Mutations in a nanobody designed against a plasmid stabilization system protein

The target is a plasmid stabilization system protein from Methanomicrobiaceae.

Target sequence: MAFRLSYSSSARHALKKIPREISLRLVSELKSLAEEKDPAFFLKNLHGFDNPPLYSLRIGRYRAVMSVLDDVMIIHVIEIGHRSSVYRRF

Starting nanobody, numbered sequentially along the chain: EVQLVESGGGVVQPGGSLRLSCVASRITFPLYLMAWYRQTPGNQRDWLATINSGGRAKYADSVKGRFTVSRDNAKNTVYLQMNSLRPEDTALYYCRDTGFDYWGQGTLVTVSS

In silico complex, binder last:
Amino acid sequence: MAFRLSYSSSARHALKKIPREISLRLVSELKSLAEEKDPAFFLKNLHGFDNPPLYSLRIGRYRAVMSVLDDVMIIHVIEIGHRSSVYRRF
Amino acid sequence: EVQLVESGGGVVQPGGSLRLSCVASRITFPLYLMAWYRQTPGNQRDWLATINSGGRAKYADSVKGRFTVSRDNAKNTVYLQMNSLRPEDTALYYCRDTGFDYWGQGTLVTVSS
């Protein structure tokens, strides 16, 4: 029942640039979510996205934006949370 | 780094109630997923409930309707309200920070007449 975590190139790049405490916390929390039977239950649904639905997890002023499909969690973007490149990408 | 301390355990009669607390320290952000587990001697830890930072919670079938998990993020504290306690609820109760997989030392609950 565990989900496989996959990070986009953008998300991997961001993890190297953001404060280390935030990046360690994001990775740890995403791993714990991937152990859940239904990770989306605990995540915030992003308004305006339904194909596929997008979700977010916030740590401090940063957030990870992801899709949860089948057995994969794909981390698409990690960014400062109130402005989002996610609307430009999707 | 993260330190979790449970409290509120004790001896209670069947049908009674207890409220457990789990205080988190040495953190710079509110913890995201927090969970309660319990363990009897010689057995694996059993999952009871998980709660996210916004208060959304899931429960094991064995405790639904009797146990309620909640949290006070200002105090970095997670609670487990246990009602209608039964002898089979006797166990060592742990809280867990699932993100870093940290565990407290546990608090003992004994349900006996």

All structures and effects on binding are computed predictions, presumably reasonable but not measured.

1. Leucine in place of the binder's Asn52 is predicted to weaken binding greatly. In the parent, here the starting design, this CDR2 asparagine rests on target Phe42 and hydrogen-bonds to its backbone. The bulkier, nonpolar leucine may fit poorly there, but the variant has no reliable pose to confirm this.

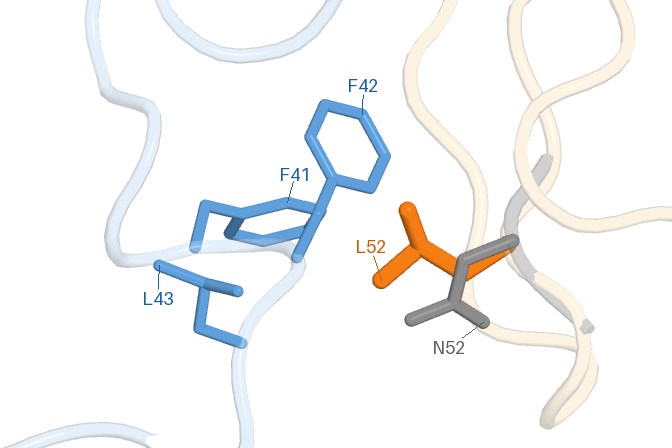
Leucine in place of Asn52, laid onto the parent's pose near target Phe41, Phe42 and Leu43, with the old side chain gray, the new one orange and the target blue. These views use one predicted model apiece and draw its polar contacts as dashes; only those that persist from model to model count as bonds in the text.

2. Introducing isoleucine in place of Leu33 and asparagine in place of Phe100 decreases the binder's predicted affinity. Leu33 in CDR1 lies against target Leu33 and Phe42, and Phe100 in CDR3 against target Arg25 and Ser28. Altered branching or the lost ring could loosen this packing, but the pose is uncertain.

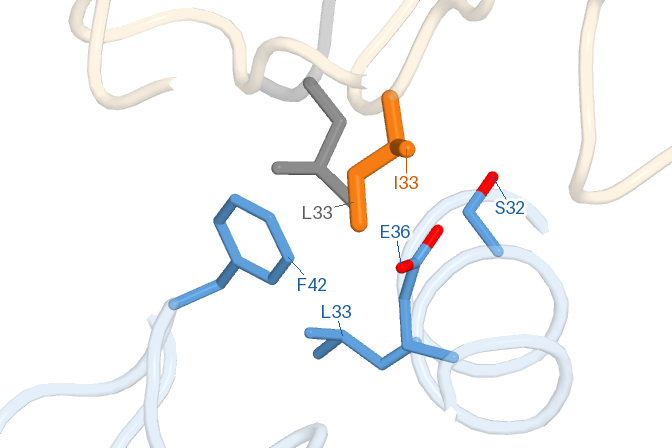
Isoleucine in place of Leu33, near target Leu33 and Phe42.

3. With tyrosine in place of Lys58 and glutamate in place of Gly99, predicted affinity falls steeply. The parent's Lys58 lies along target Phe41 and Phe42, while Gly99 grazes target Ser28, Glu29 and Ser32. No dependable pose emerges, although glutamate might crowd that helix and repel its Glu29.

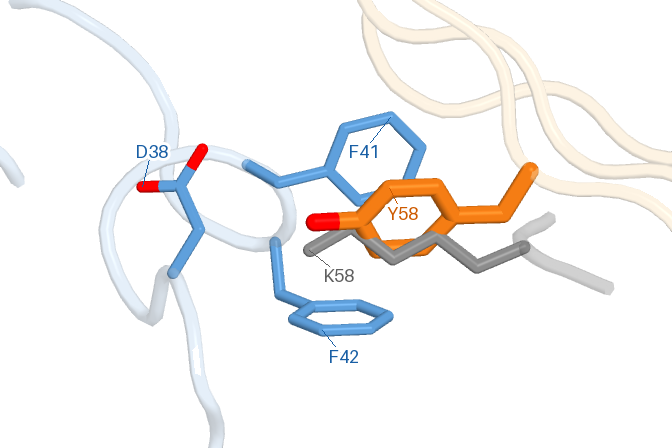
Tyrosine in place of Lys58, near target Asp38, Phe41 and Phe42.

4. The mutations are aspartate in place of Thr98 and tyrosine in place of Phe100, and the prediction is much weaker binding. The parent's Thr98 only brushes target Ser32. Aspartate may be unwelcome beside this acidic helix, but no pose is settled and the effect of the tyrosine cannot be separated.

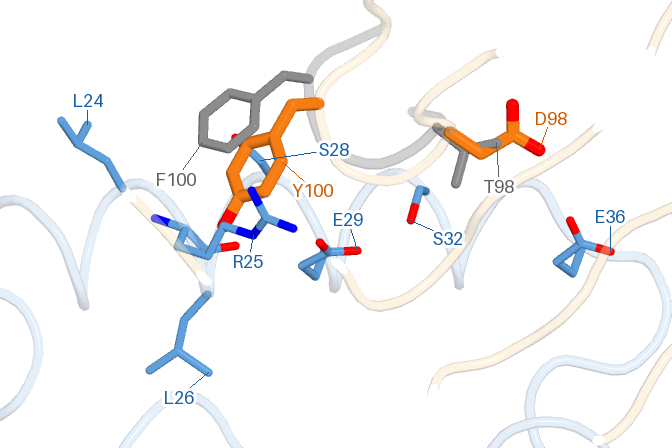
Aspartate in place of Thr98 and tyrosine in place of Phe100, laid onto the parent's pose near target Arg25, Ser28 and Ser32.

5. Swapped into the parent, tryptophan in place of Phe29 and serine in place of Tyr32 boost predicted binding. The pose shifts, and binder position 29 leaves target Ile22, Ile59 and Gly60 for Leu24 and Val27. The serine gives up the tyrosine's contacts with target Leu33, Phe42 and Leu57, but hydrogen-bonds to target Ser28 and Ser32. Binder Pro30 gains contacts, while Thr28, Asn52 and Asp97 lose polar ones. The benefit may belong to the whole rearrangement, and this variant becomes the parent.

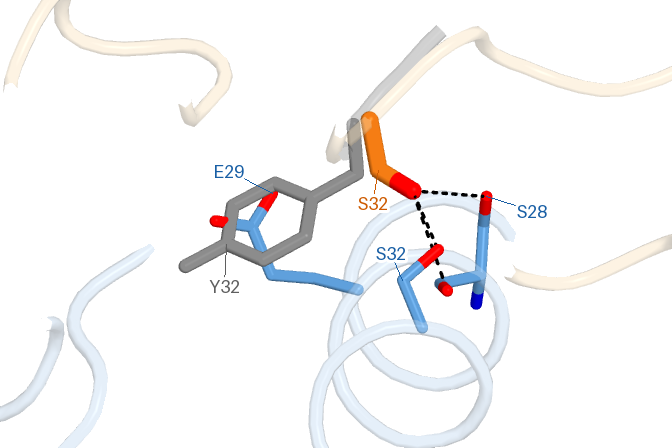
Serine in place of Tyr32, near target Ser28, Glu29 and Ser32, with the old binder laid onto the new pose.

6. Tyrosine in place of Trp29 and proline in place of Leu31 are predicted to strengthen binding. The pose moves again, seating Tyr29 against target Glu21, Ile22, Ile59 and Gly60. Pro31 meets target Arg25, whereas the leucine only skimmed Ser28. Binder Pro30 loses its contacts, but Thr28 and Asn52 recover their hydrogen bonds to target Glu21 and Phe42. The smaller ring may suit this nonpolar patch, and proline may stiffen CDR1. Both are carried forward.

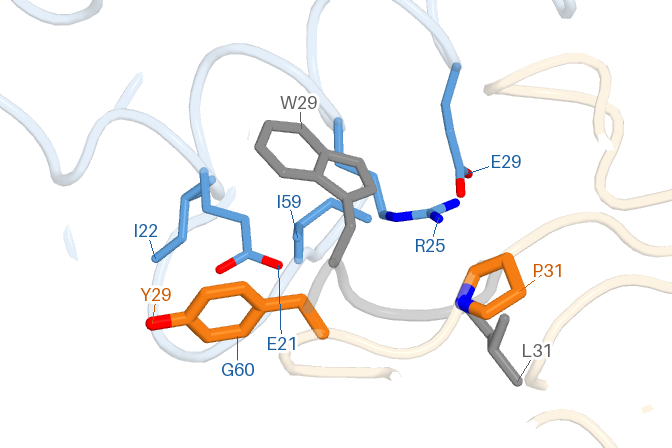
Tyrosine in place of Trp29 and proline in place of Leu31, near target Ile22, Arg25 and Ile59, with the old binder laid onto the new pose.

7. Introducing glycine in place of Thr98 sharply decreases predicted affinity. A backbone hydrogen bond to target Ser32 replaces the threonine's side-chain bond, and binder Lys58 gains a salt bridge to target Asp38. These contacts do not explain the loss; glycine may make CDR3 too flexible.

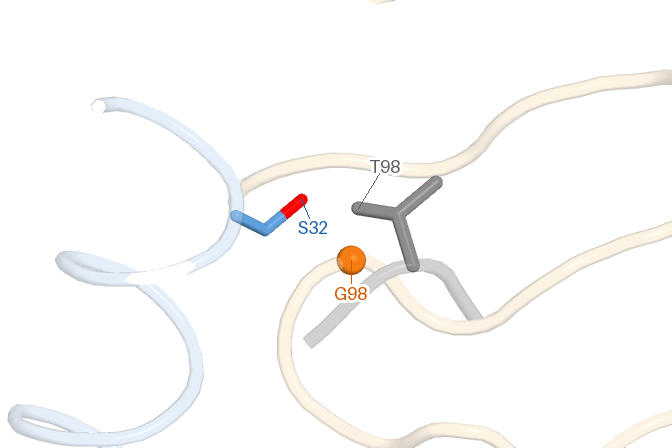
Glycine in place of Thr98, near target Ser32.

8. With tyrosine in place of the binder's Ser32, predicted affinity rises. The backbone hydrogen bond to target Glu29 persists, while the ring lies against target Glu29 and Leu57 and the hydroxyl reaches the backbone of target Phe42. Tyrosine apparently fills space that serine leaves empty in this pose. This return to the starting residue is kept.

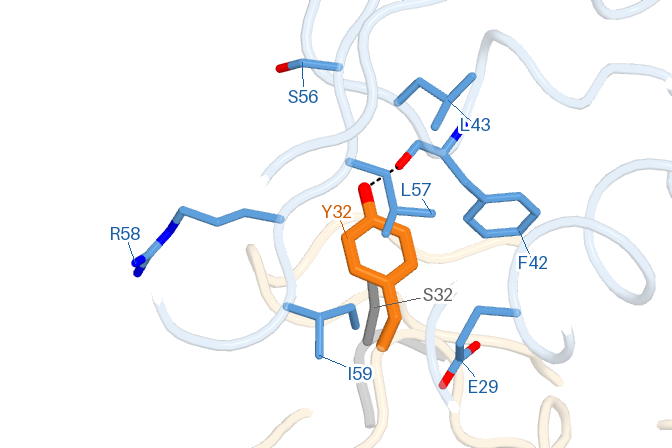
Tyrosine in place of Ser32, near target Glu29, Phe42 and Leu57.

9. The mutations are arginine in place of Asn52 and threonine in place of Asp97, and predicted binding is greatly weakened. Threonine cannot keep the aspartate's salt bridge to target Arg25, although it removes a negative charge near target Glu29. Arginine may be too long beside target Phe42. Without a trustworthy pose, either could be responsible.

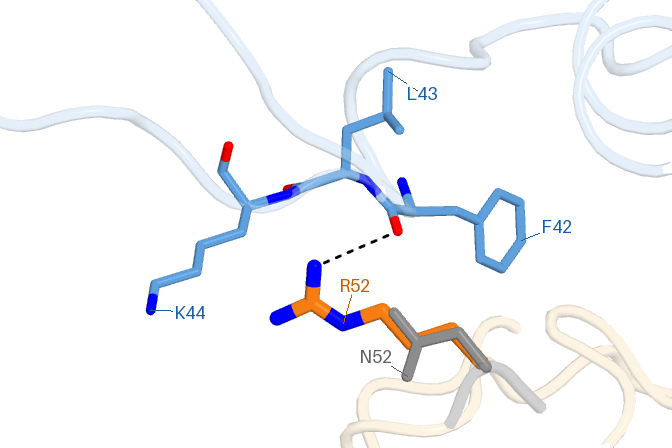
Arginine in place of Asn52, near target Phe42, Leu43 and Lys44.

10. Swapped into the parent, isoleucine in place of Leu33 and tyrosine in place of Thr98 severely impair predicted binding. Isoleucine retains target Phe42 but loses a backbone hydrogen bond to target Glu29. Tyr98 spreads over target Glu29, Ser32 and Leu33 and hydrogen-bonds to Glu36. Meanwhile binder Pro31 leaves target Arg25 and Phe100 leaves Ser28, suggesting that the new contacts displace more useful ones.

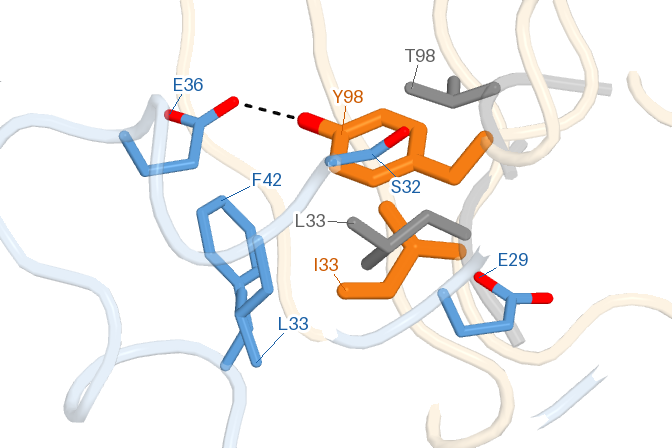
Isoleucine in place of Leu33 and tyrosine in place of Thr98, near target Ser32, Glu36 and Phe42.

11. Tyrosine in place of Gly99 is predicted to weaken binding greatly. The glycine sits just off target Ser28, Glu29 and Ser32, and the variant has no reliable pose. There may be no room for a side chain, or CDR3 may need a backbone shape that glycine adopts most easily.

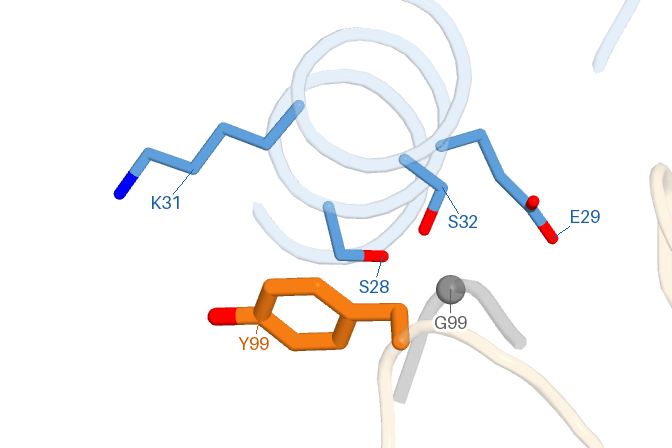
Tyrosine in place of Gly99, near target Ser28, Glu29 and Ser32.

12. Introducing threonine in place of Asn52 and tyrosine in place of Phe100 leaves predicted affinity about unchanged. Thr52 still rests on target Phe42 without the hydrogen bond, so compact size may matter more than that bond. Tyr100 keeps target Arg25 and Ser28 but not Leu24, and binder Thr98 gains a backbone bond to target Ser32. The parent is retained.

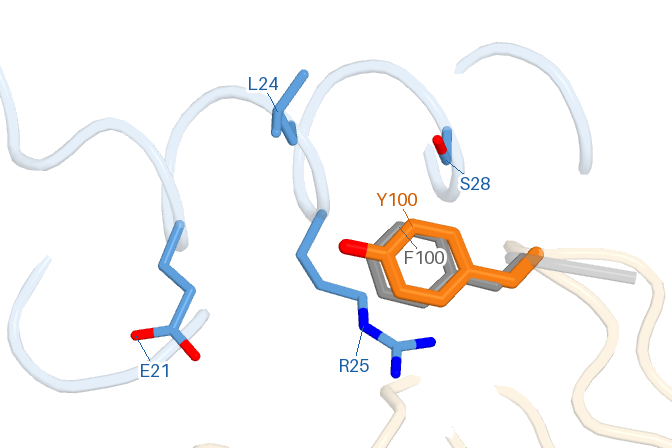
Tyrosine in place of Phe100, near target Leu24, Arg25 and Ser28.

13. With alanine in place of Phe100, predicted affinity falls. The ring covers target Leu24, Arg25 and Ser28, whereas alanine scarcely reaches Arg25. Binder Pro31 also loses target Arg25, and binder Leu33 its bond to target Glu29, so the ring probably helps seat CDR1 as well.

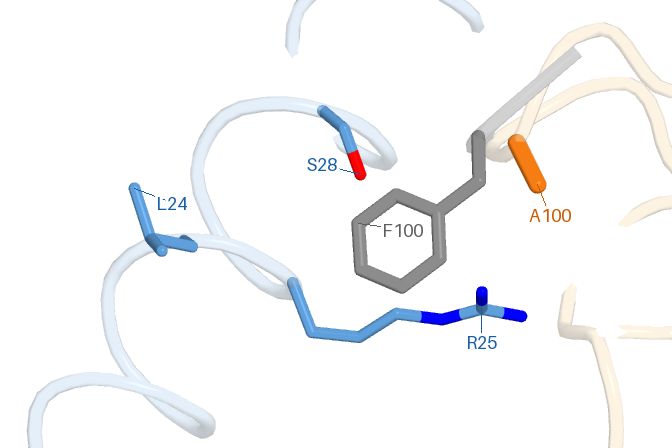
Alanine in place of Phe100, near target Leu24, Arg25 and Ser28.

14. The mutations are valine in place of Thr50 and threonine in place of Arg56, and the prediction is far weaker binding. The parent's Thr50 touches target Phe42, and its Arg56 lies on target Phe41. Valine removes a hydroxyl and threonine may be too short to cover a ring, but the uncertain pose leaves the cause open.

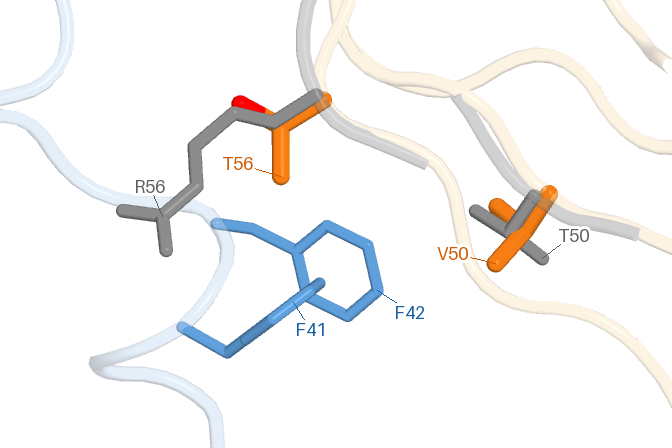
Valine in place of Thr50 and threonine in place of Arg56, near target Phe41 and Phe42.

15. Swapped into the parent, histidine in place of Thr98 impairs predicted binding. Threonine now only brushes target Ser32, while histidine presses against it and hydrogen-bonds to both it and target Glu36. These gains do not explain the outcome; threonine may matter chiefly for the shape of CDR3.

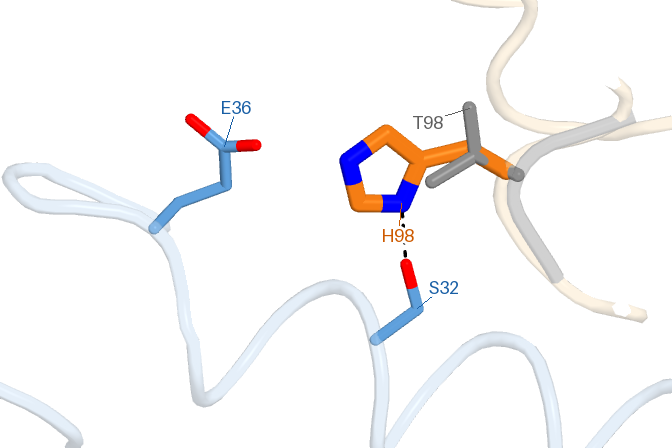
Histidine in place of Thr98, near target Ser32 and Glu36.

16. Leucine in place of Thr50 and valine in place of Ala57 are predicted to weaken binding greatly. Leu50 keeps target Phe42 and reaches Glu36, while Val57, like alanine, hardly meets target Phe41. Binder Lys58 loses target Phe41 and Pro31 loses Arg25, suggesting that the added bulk unsettles the fit.

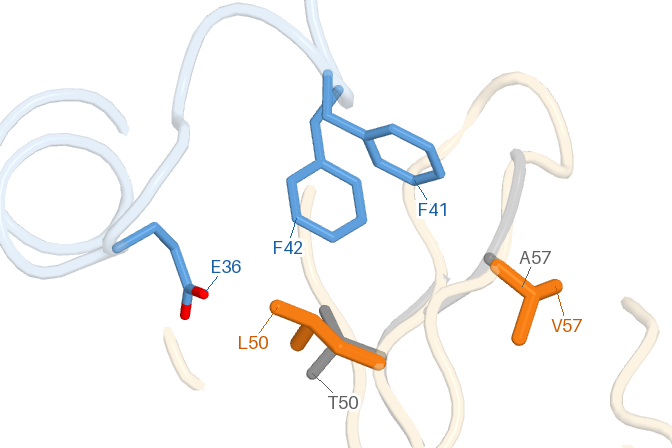
Leucine in place of Thr50 and valine in place of Ala57, near target Glu36, Phe41 and Phe42.

17. Introducing lysine in place of Leu33 and leucine in place of Phe100 sharply decreases predicted affinity. Lys33 gains a salt bridge to target Glu36 and a hydrogen bond to Ser32, but loses the backbone bond to Glu29. Leu100 holds only target Arg25, which binder Pro31 leaves. The new polar contacts seem not to repay the lost packing or the cost of a charge beside target Leu33 and Phe42.

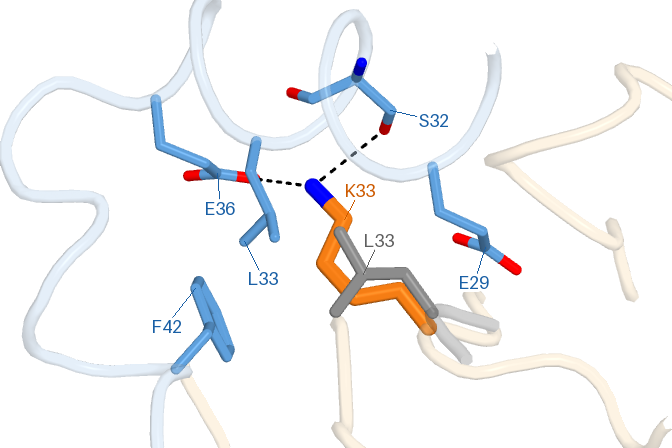
Lysine in place of Leu33, near target Leu33, Glu36 and Phe42.

18. With asparagine in place of Gly99, predicted affinity falls steeply. Asn99 hydrogen-bonds to target Ser28, but binder Pro31 loses target Arg25 and binder Leu33 its bond to target Glu29. As with tyrosine, a side chain here seems to disturb the close approach to the helix.

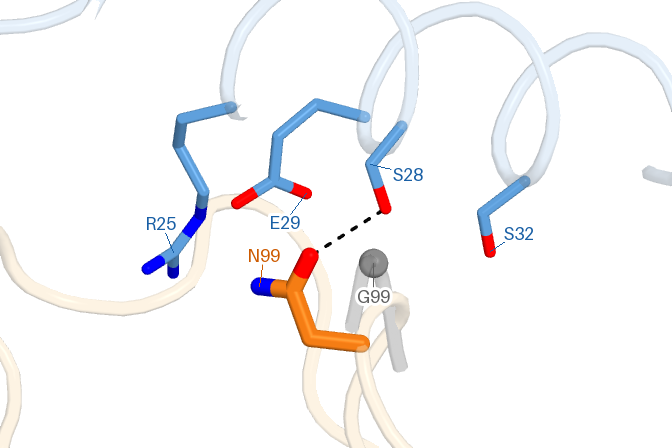
Asparagine in place of Gly99, near target Ser28, Glu29 and Ser32.

19. The mutations are methionine in place of Tyr29 and isoleucine in place of Phe100, and predicted binding is weakened. Methionine preserves the contacts with target Ile22, Ile59 and Gly60. Isoleucine keeps target Arg25 but loses Leu24 and Ser28, and binder Leu33 loses its bond to target Glu29. The resemblance to the alanine variant points toward position 100, although methionine may contribute.

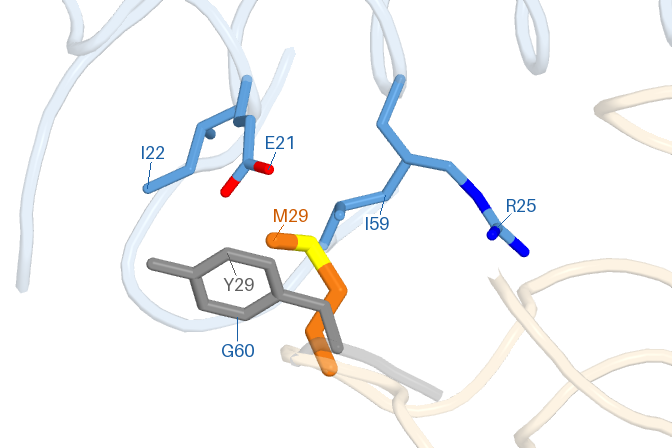
Methionine in place of Tyr29, near target Ile22, Ile59 and Gly60.

The best design is that of trial 8, which has a confidently modelled interface and is predicted to bind far better than the start. It differs only by tyrosine in place of Phe29 and proline in place of Leu31.

Final sequence: EVQLVESGGGVVQPGGSLRLSCVASRITYPPYLMAWYRQTPGNQRDWLATINSGGRAKYADSVKGRFTVSRDNAKNTVYLQMNSLRPEDTALYYCRDTGFDYWGQGTLVTVSS

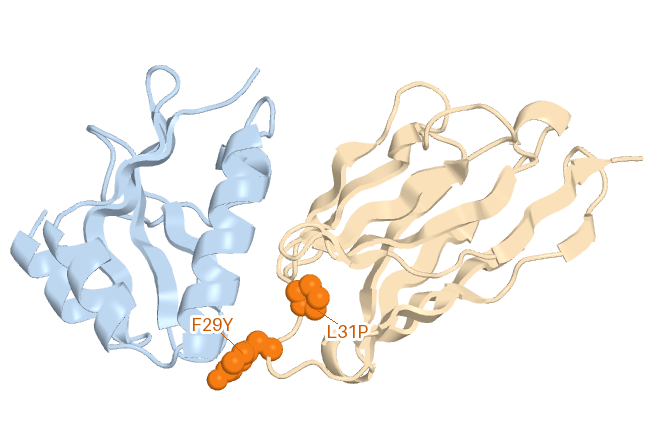
The final complex, with the target pale blue, the binder pale orange and the side chains that differ from the start as orange spheres.

The predictions favor a binder that spans the target's helix around Arg25 and Glu29 and its exposed Phe41 and Phe42. In CDR1, they favor tyrosine at 29 against target Ile22 and Ile59, together with proline at 31 against target Arg25. Tyrosine at 32, reaching target Leu57 and the Phe42 backbone, is the only gain isolated by a single mutation. Binder Thr28 bonds to target Glu21, and binder Leu33 rests on target Phe42.

In CDR2, the favored designs surround target Phe42 with compact polar residues at 50 and 52, and lay the long side chains of Arg56 and Lys58 over target Phe41. In CDR3, they keep Asp97 paired with target Arg25, threonine at 98, glycine at 99 and an aromatic ring at 100. The preferences at 33, 50, 56, 58 and 97 are less certain, since they rest on paired mutations.

The predictions disfavor a side chain at 99, the replacements tried for Thr98, larger residues at 52 and loss of the ring at 100. New contacts with target Glu36 appear only in variants predicted to bind more weakly, often as binder Pro31 leaves target Arg25, so preserving the existing fit appears more valuable than adding contacts.